Antibody replacements against the toxin RelE

The target is toxin RelE from Lactobacillaceae: MFDQRTAIALLGLINILENSSSLQDINALMIYNLHKLLGTKKGLYALDIGGRSSSYRLIVRPLDDNEDPTIDSENNLICFYKSIDVIRIEEVSKHYE

The starting Fv, with heavy chain (HC) and light chain (LC) each numbered sequentially: VH: QVQLQESGPGLVKPSETLSLTCTVSGSSIGYYNWHWVRQPPGKGLEGLGVIDDEDNTNYNSALMSRVTISKDNSKSQVSLKMSSLTAADTAVYYCARIDIGYTIGVWGQGTTVTVSS VL: DIQMTQSPSSLSASLGDRVTISCSASQGILTHLNWYQQKPDGTVKLLIYYASYLESGVPSRFSGSGSGTDYTLTISSLQPEDIATYYCQQGLSLPFTFGGGTKLEIK

Co-folded model of the target and the binder:
Amino acid sequence: MFDQRTAIALLGLINILENSSSLQDINALMIYNLHKLLGTKKGLYALDIGGRSSSYRLIVRPLDDNEDPTIDSENNLICFYKSIDVIRIEEVSKHYE
Amino acid sequence: QVQLQESGPGLVKPSETLSLTCTVSGSSIGYYNWHWVRQPPGKGLEGLGVIDDEDNTNYNSALMSRVTISKDNSKSQVSLKMSSLTAADTAVYYCARIDIGYTIGVWGQGTTVTVSS
Amino acid sequence: DIQMTQSPSSLSASLGDRVTISCSASQGILTHLNWYQQKPDGTVKLLIYYASYLESGVPSRFSGSGSGTDYTLTISSLQPEDIATYYCQQGLSLPFTFGGGTKLEIK
């Protein structure tokens, strides 16, 4: 269950996502820790909800111009982030590391 | 209850290096981001920098060449070093914990540092 | 870096008055704006986060509002314990930056 602090932090992150031109705009803010997920979640990315001390992450999927899932095929993360202006929010995940 | 206690010299000479330590009780330091903030006499709050749970740092751009923030998890300590001191560095220095929502939610009492010959 | 401008720099008001303090950011901060109270003894506490949400234990006479670049802190009925300096701070991007402060005194 979300407490109010986490719920407001999520609201703040959604506000940022809605007002950004690309994933690179989010990455450039630095404090949301945008990063690629591995293993069974390959192709997905995570953002901190409310900071590094929060247990919660927002899981997103980058989409291409046809709104199909897409990946960083050229292994150039900043260039990839600049190319992504549509994402799908997949879940809010609790992280215990 | 979380308590933050700054300690260090009260009087330092110009050109020397300031070394401050923030001792944290009632909170782990490894799961939080930590902030150093100072306040010159009669002036406002000025952020010096942040250190995260992985020891990555982000410093105030005007001061970044002179400021170093570090942590010692085993001693529950967050430290500030500032080189090449001048009288303009006279201030109260606070350590603080950054909480969920990127708020500076827990503050130390502050320690006064005077830079004078 | 995002610059924060706060006005007025000082303010005198009577008990029971409505007090408003303004804060302006050099760019839109998407409601990521916090308010702090610094008591005369130097202790600092968080009052309001995300422009308008009260921190636990903060009296309901404190409120915040704003969007884009312009934000306000309001004290609806000034009390003696509200003698303090108030700071806004943007929490959108590092480095976090503060307004210059508003020193509030009671006439």

None of these binders has been made or tested; all structures and binding effects are predictions.

1. The first design is HC Y31->F + LC Y49->N. HC Y31 grazes target R52, S53 and E97, while LC Y49 hydrogen-bonds to target Q4 and lies against R5 and I8. The variant is predicted to bind about as well as the starting design, which remains the reference. HC F31 stays peripheral, and LC N49 only brushes target I8. HC I100 and T103 lose hydrogen bonds to target R5, but a new salt bridge from HC D99 may compensate.

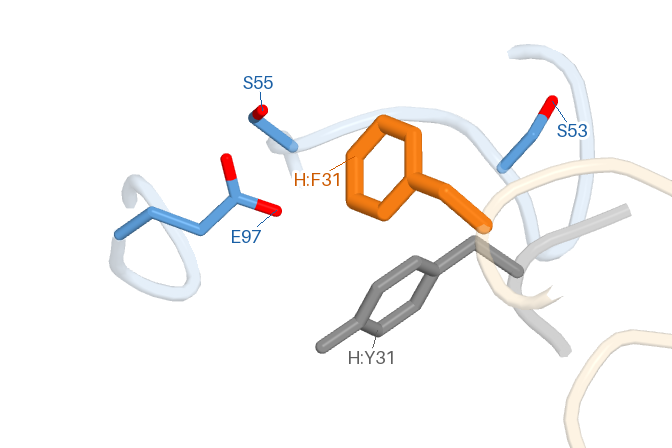
HC Y31->F near target S53, S55 and E97, with the old side chain gray, the new one orange and target residues blue. Here and below, any dashes link polar atoms that lie close in one sampled model; only those that persist from model to model count as bonds in the text.

2. In HC D99->I + LC Y50->W, the aspartate skims target R5, G50 and S53, and the tyrosine covers target I8, L11 and G12 and hydrogen-bonds to N15. Predicted binding suffers. HC I99 packs against target R5, and LC W50 shifts to target A9 and G12 without the N15 bond. Losing either the charge or the hydroxyl could be responsible.

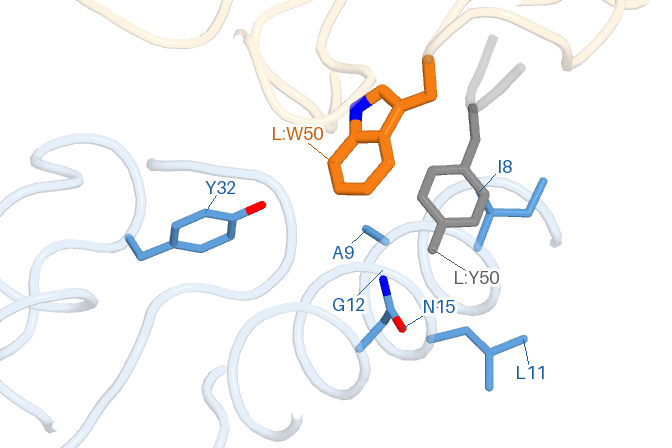
LC Y50->W with target I8, A9, L11, G12 and N15.

3. LC H32->F replaces a ring resting on target G12 and I16. Contact with the target is expected to persist essentially unchanged, and the reference stays. Phenylalanine covers the same residues, suggesting that a flat ring matters more here than histidine's polarity.

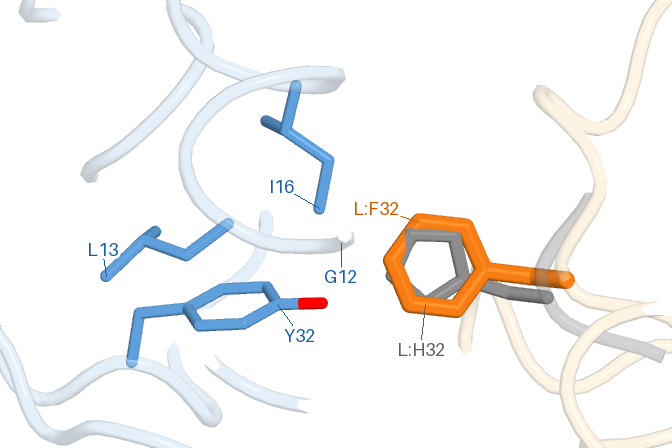
LC H32->F beside target G12, L13 and I16.

4. Next comes HC I100->F + HC G101->D. The isoleucine packs against target R5, G50 and S54 and makes a backbone hydrogen bond to R5; the glycine bonds backbone to backbone with target G50. The variant is predicted to bind less avidly than the reference. HC F100 reaches target A9 and G51, and HC D101 forms a salt bridge with R5, but both backbone bonds vanish and HC Y102 loses target G50 and G51. The added bulk probably disturbs the close fit between the loops.

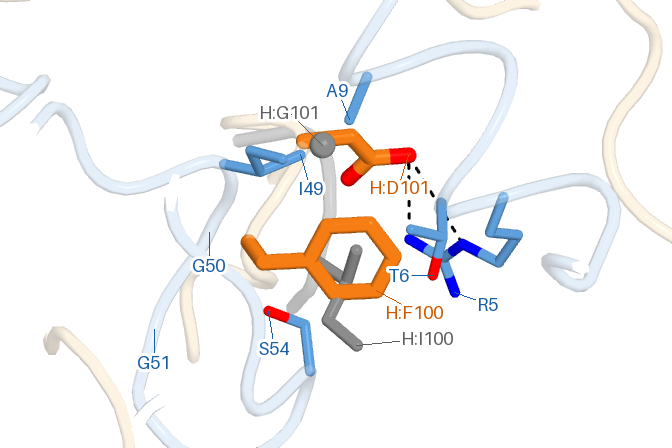
HC I100->F + HC G101->D with target R5, A9, G50 and G51.

5. In LC L92->D + LC F96->V, the leucine touches target I16 and L29, and the phenylalanine touches target I31. Predicted binding suffers severely. No reliable bound arrangement emerges. A charge beside this hydrophobic patch and reduced cover for target I31 are both plausible causes.

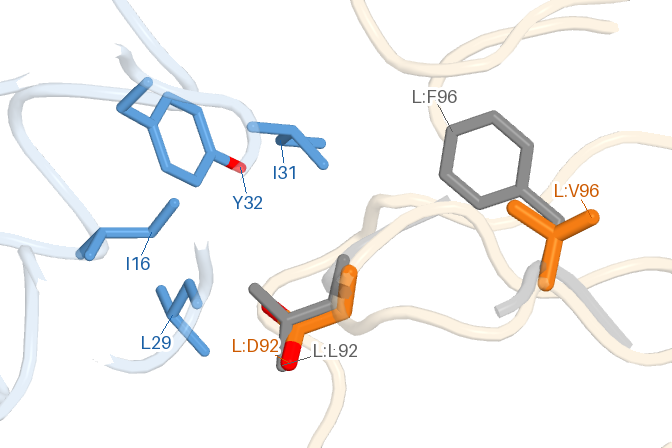
LC L92->D + LC F96->V laid onto the reference's pose, with target I16, L29, I31 and Y32.

6. HC N33->L + LC S93->K changes an asparagine that grazes target R52 and a serine resting against target L29. Contact with the target is expected to strengthen, and this design becomes the reference. HC L33 brushes target I31, while LC K93 keeps the L29 contact. Extra nonpolar surface from leucine or lysine's long stem may help, but neither can be credited alone.

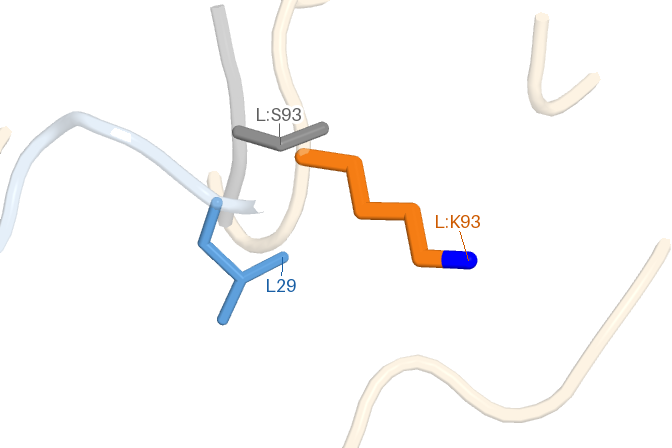
LC S93->K beside target L29.

7. HC G101->S + LC Y50->L alters the glycine bonded to target G50 and the tyrosine spanning target I8, L11, G12 and N15. The variant is predicted to bind far less avidly than the reference. Its placement on the target is uncertain. Serine may crowd a tight backbone contact, and leucine lacks both the flat ring and the hydroxyl; either could be costly.

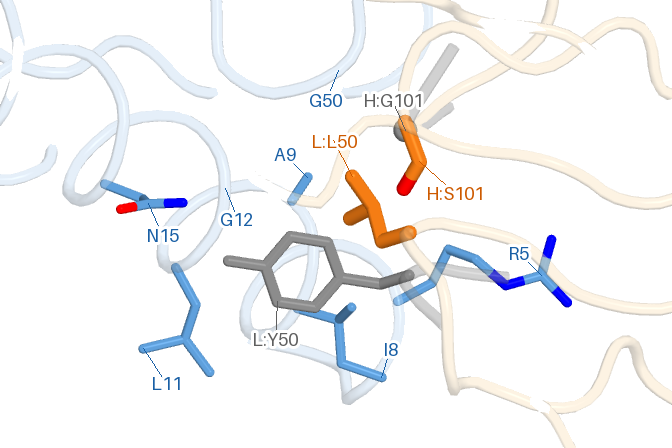
LC Y50->L + HC G101->S with target I8, L11, G12, N15 and G50.

8. HC D99->S changes a residue only lightly touching target R5 and G50. Predicted binding suffers. Serine keeps similar faint contacts, but HC Y31 loses a backbone hydrogen bond to target S53. Aspartate may support the neighboring loop, or supply useful negative charge near target R5.

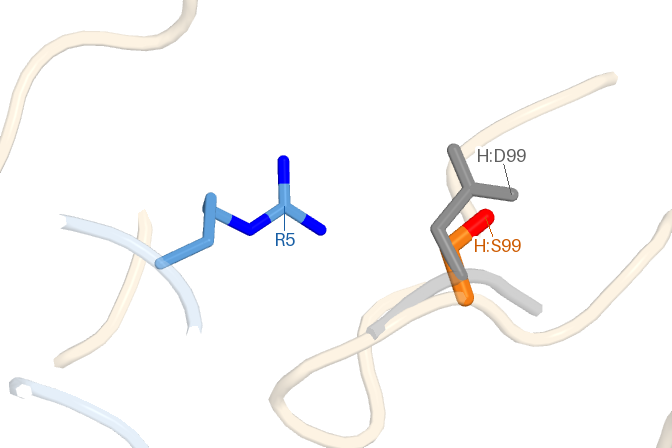
HC D99->S near target R5.

9. LC Y49->P replaces the framework tyrosine that meets target Q4, R5 and I8. Contact with the target is expected to weaken greatly. Proline only skims target I8, and HC I100 loses its bond to R5, although new polar contacts form elsewhere. Asparagine gave up similar contacts in design 1 with little net effect, so proline's backbone constraint probably adds to the damage.

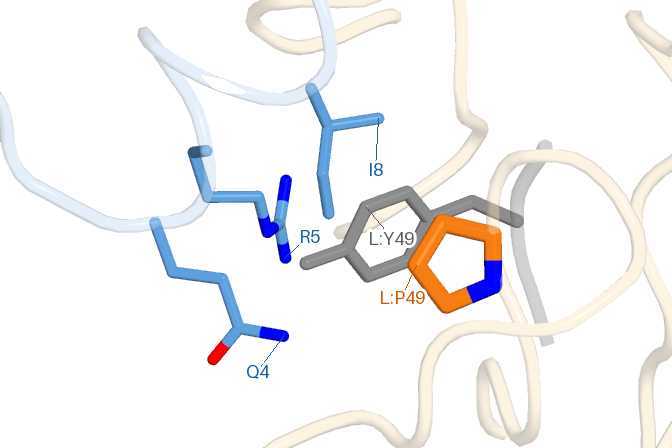
LC Y49->P with target Q4, R5 and I8.

10. LC Y49->I changes the same tyrosine, which contacts target Q4, R5 and I8. The variant is predicted to bind less avidly than the reference. Isoleucine retains only the I8 packing. The lost contacts probably matter because, unlike in design 1, no salt bridge appears to offset them.

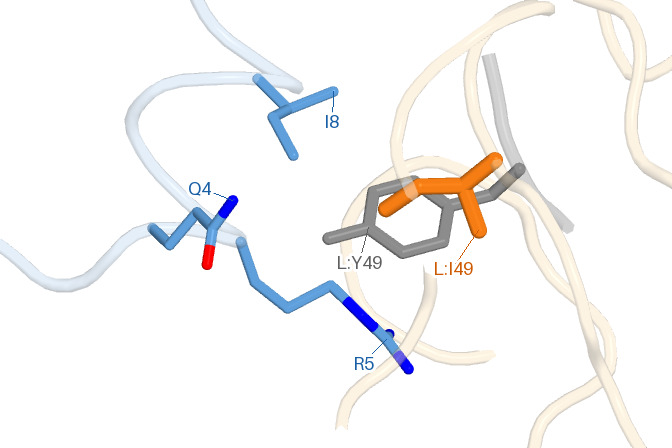
LC Y49->I with target Q4, R5 and I8.

11. In HC I100->V + LC T31->G, the isoleucine sits against target R5, G50 and S54, while the threonine grazes target N15. Predicted binding is essentially unaffected, so neither replacement is kept. Valine preserves the packing and backbone bond and adds target S53; glycine makes no lasting contact. LC H32 gains a bond to target G12's backbone. A compact branched side chain seems sufficient at HC 100.

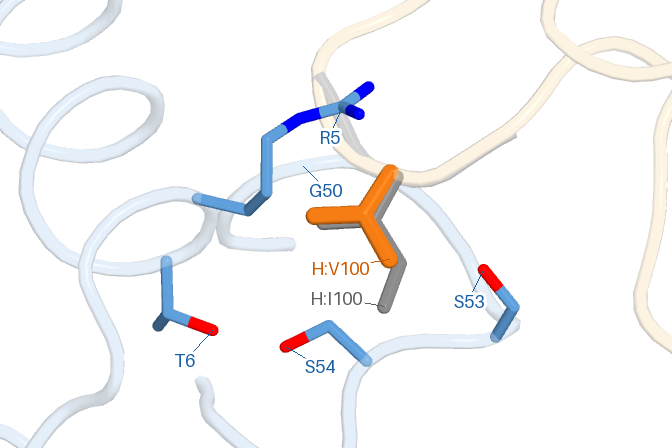
HC I100->V with target R5, G50, S53 and S54.

12. HC I100->R again changes the residue lodged against target R5, G50 and S54. Contact with the target is expected to weaken drastically. The model finds no dependable pose. A long, positive side chain probably fits poorly here and repels target R5.

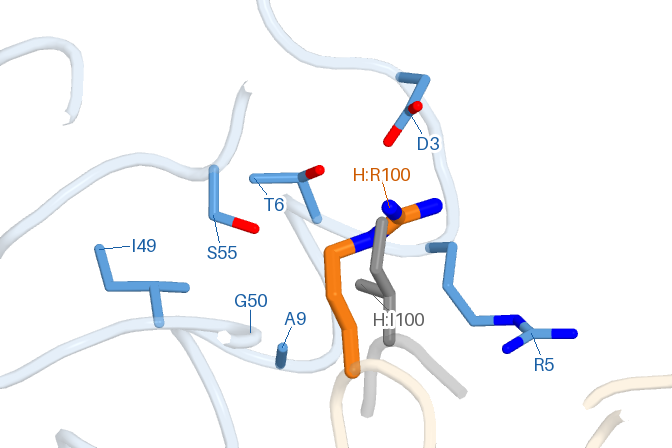
HC I100->R with target D3, R5, T6 and G50.

13. HC I100->Y puts a ring in place of that isoleucine, beside target R5, G50 and S54. The variant is predicted to bind less avidly than the reference. Tyrosine keeps those contacts and adds packing and a hydrogen bond with target T6. The contacts do not explain the decline, though its bulk may strain the site.

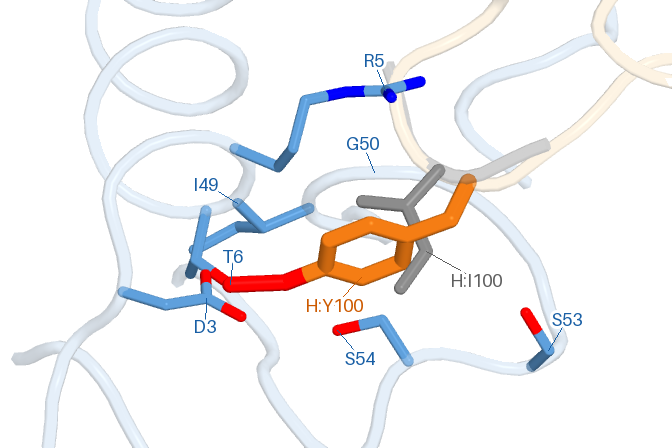
HC I100->Y with target R5, T6, G50 and S54.

14. HC D99->G removes the side chain skimming target R5 and G50. Predicted binding suffers. Glycine brushes only target G50, and the bond from HC Y31 to target S53 disappears, as it did with serine. This again suggests an indirect supporting role for aspartate.

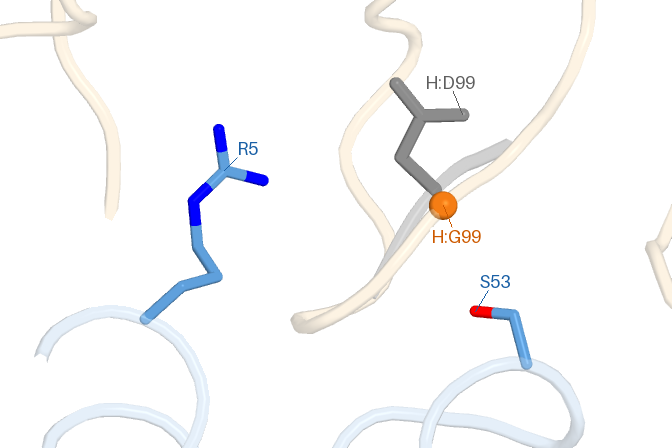
HC D99->G near target R5 and S53.

15. LC L92->Y replaces a leucine that, in the current reference, packs against target I16. Contact with the target is expected to strengthen, making this the new reference. Tyrosine keeps the I16 contact, and LC L94 gains packing against target M30. The broader ring may seat this loop better on the hydrophobic patch.

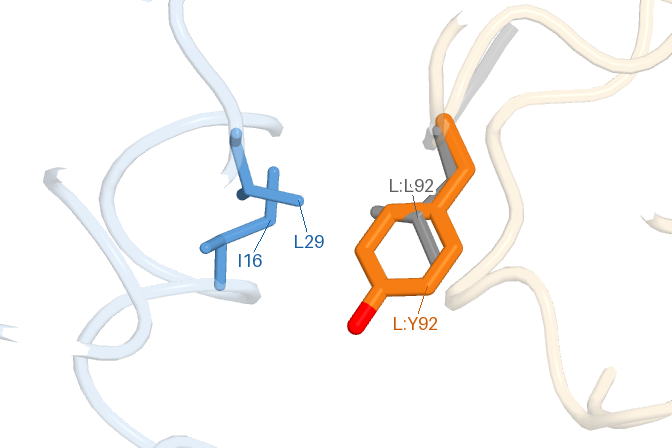
LC L92->Y with target I16 and L29.

16. LC G91->N adds a side chain where glycine only grazes target I31. The variant is predicted to bind more avidly than the reference, and takes its place. Asparagine also just grazes target I31, so contacts leave the gain unexplained. It may steady the loop.

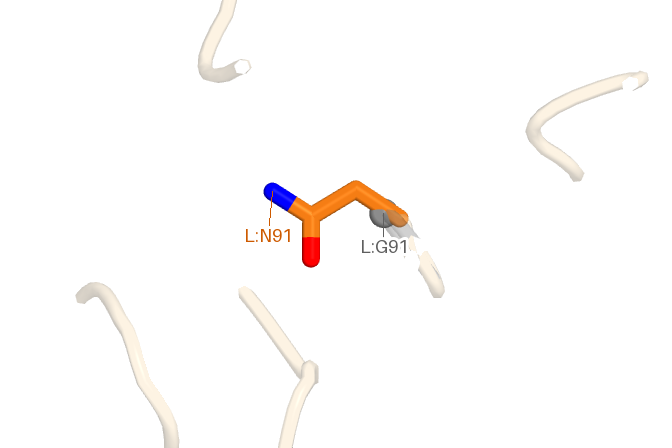
Close-up of LC G91->N, with no target residue near enough to draw.

17. HC Y102->G removes a ring that packs against target I31, Y32, G50 and G51 and hydrogen-bonds to the backbones of I31 and G51. Predicted binding suffers. Glycine merely brushes target I31, and LC K93 and L94 lose target L29 and I31, despite new HC contacts with M30 and T6. The tyrosine probably ties the two target loops to the binder.

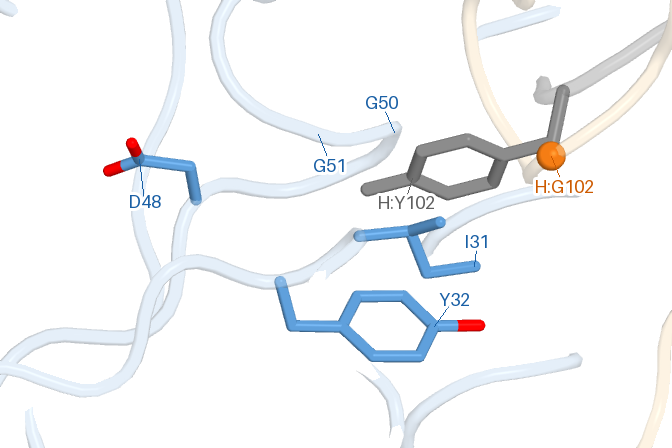
HC Y102->G with target I31, Y32, D48, G50 and G51.

The best design overall is design 16, carrying HC N33->L + LC S93->K + LC L92->Y + LC G91->N. It is predicted to bind far better than the start, with a confidently modelled interface.

Its sequence is: VH: QVQLQESGPGLVKPSETLSLTCTVSGSSIGYYLWHWVRQPPGKGLEGLGVIDDEDNTNYNSALMSRVTISKDNSKSQVSLKMSSLTAADTAVYYCARIDIGYTIGVWGQGTTVTVSS VL: DIQMTQSPSSLSASLGDRVTISCSASQGILTHLNWYQQKPDGTVKLLIYYASYLESGVPSRFSGSGSGTDYTLTISSLQPEDIATYYCQQNYKLPFTFGGGTKLEIK

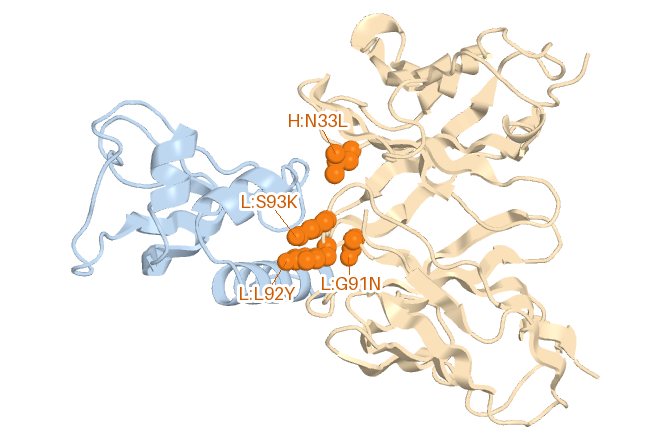
The final complex, with the target pale blue, the binder pale orange and side chains that differ from the start as orange spheres.

Along the target helix from Q4 to N19, the predictions favor flat rings that can also hydrogen-bond: tyrosines at LC 49 and 50, with histidine or phenylalanine at LC 32. LC L30 and Y53 extend this surface, while LC E55 and HC T103 engage target R5.

At the target loop from G50 to S54, they favor a close backbone fit: isoleucine or valine at HC 100, glycine at HC 101 and tyrosine at HC 102, apparently supported by HC D99. HC Y31 and Y32 meet target S53, and HC D53 pairs with target R52.

Target I16, L29, M30 and I31 appear to want nonpolar surface, supplied by LC Y92, L94, F96 and probably the stem of K93. LC N91 is favored despite minimal contact, and HC L33 only as part of a pair with LC K93.

The predictions argue against bulk or positive charge at HC 100, proline or isoleucine at LC 49, and removing HC D99 or Y102. Replacing HC G101, LC Y50 or LC F96, or putting aspartate at LC 92, also looks risky, though each was tried only alongside another replacement.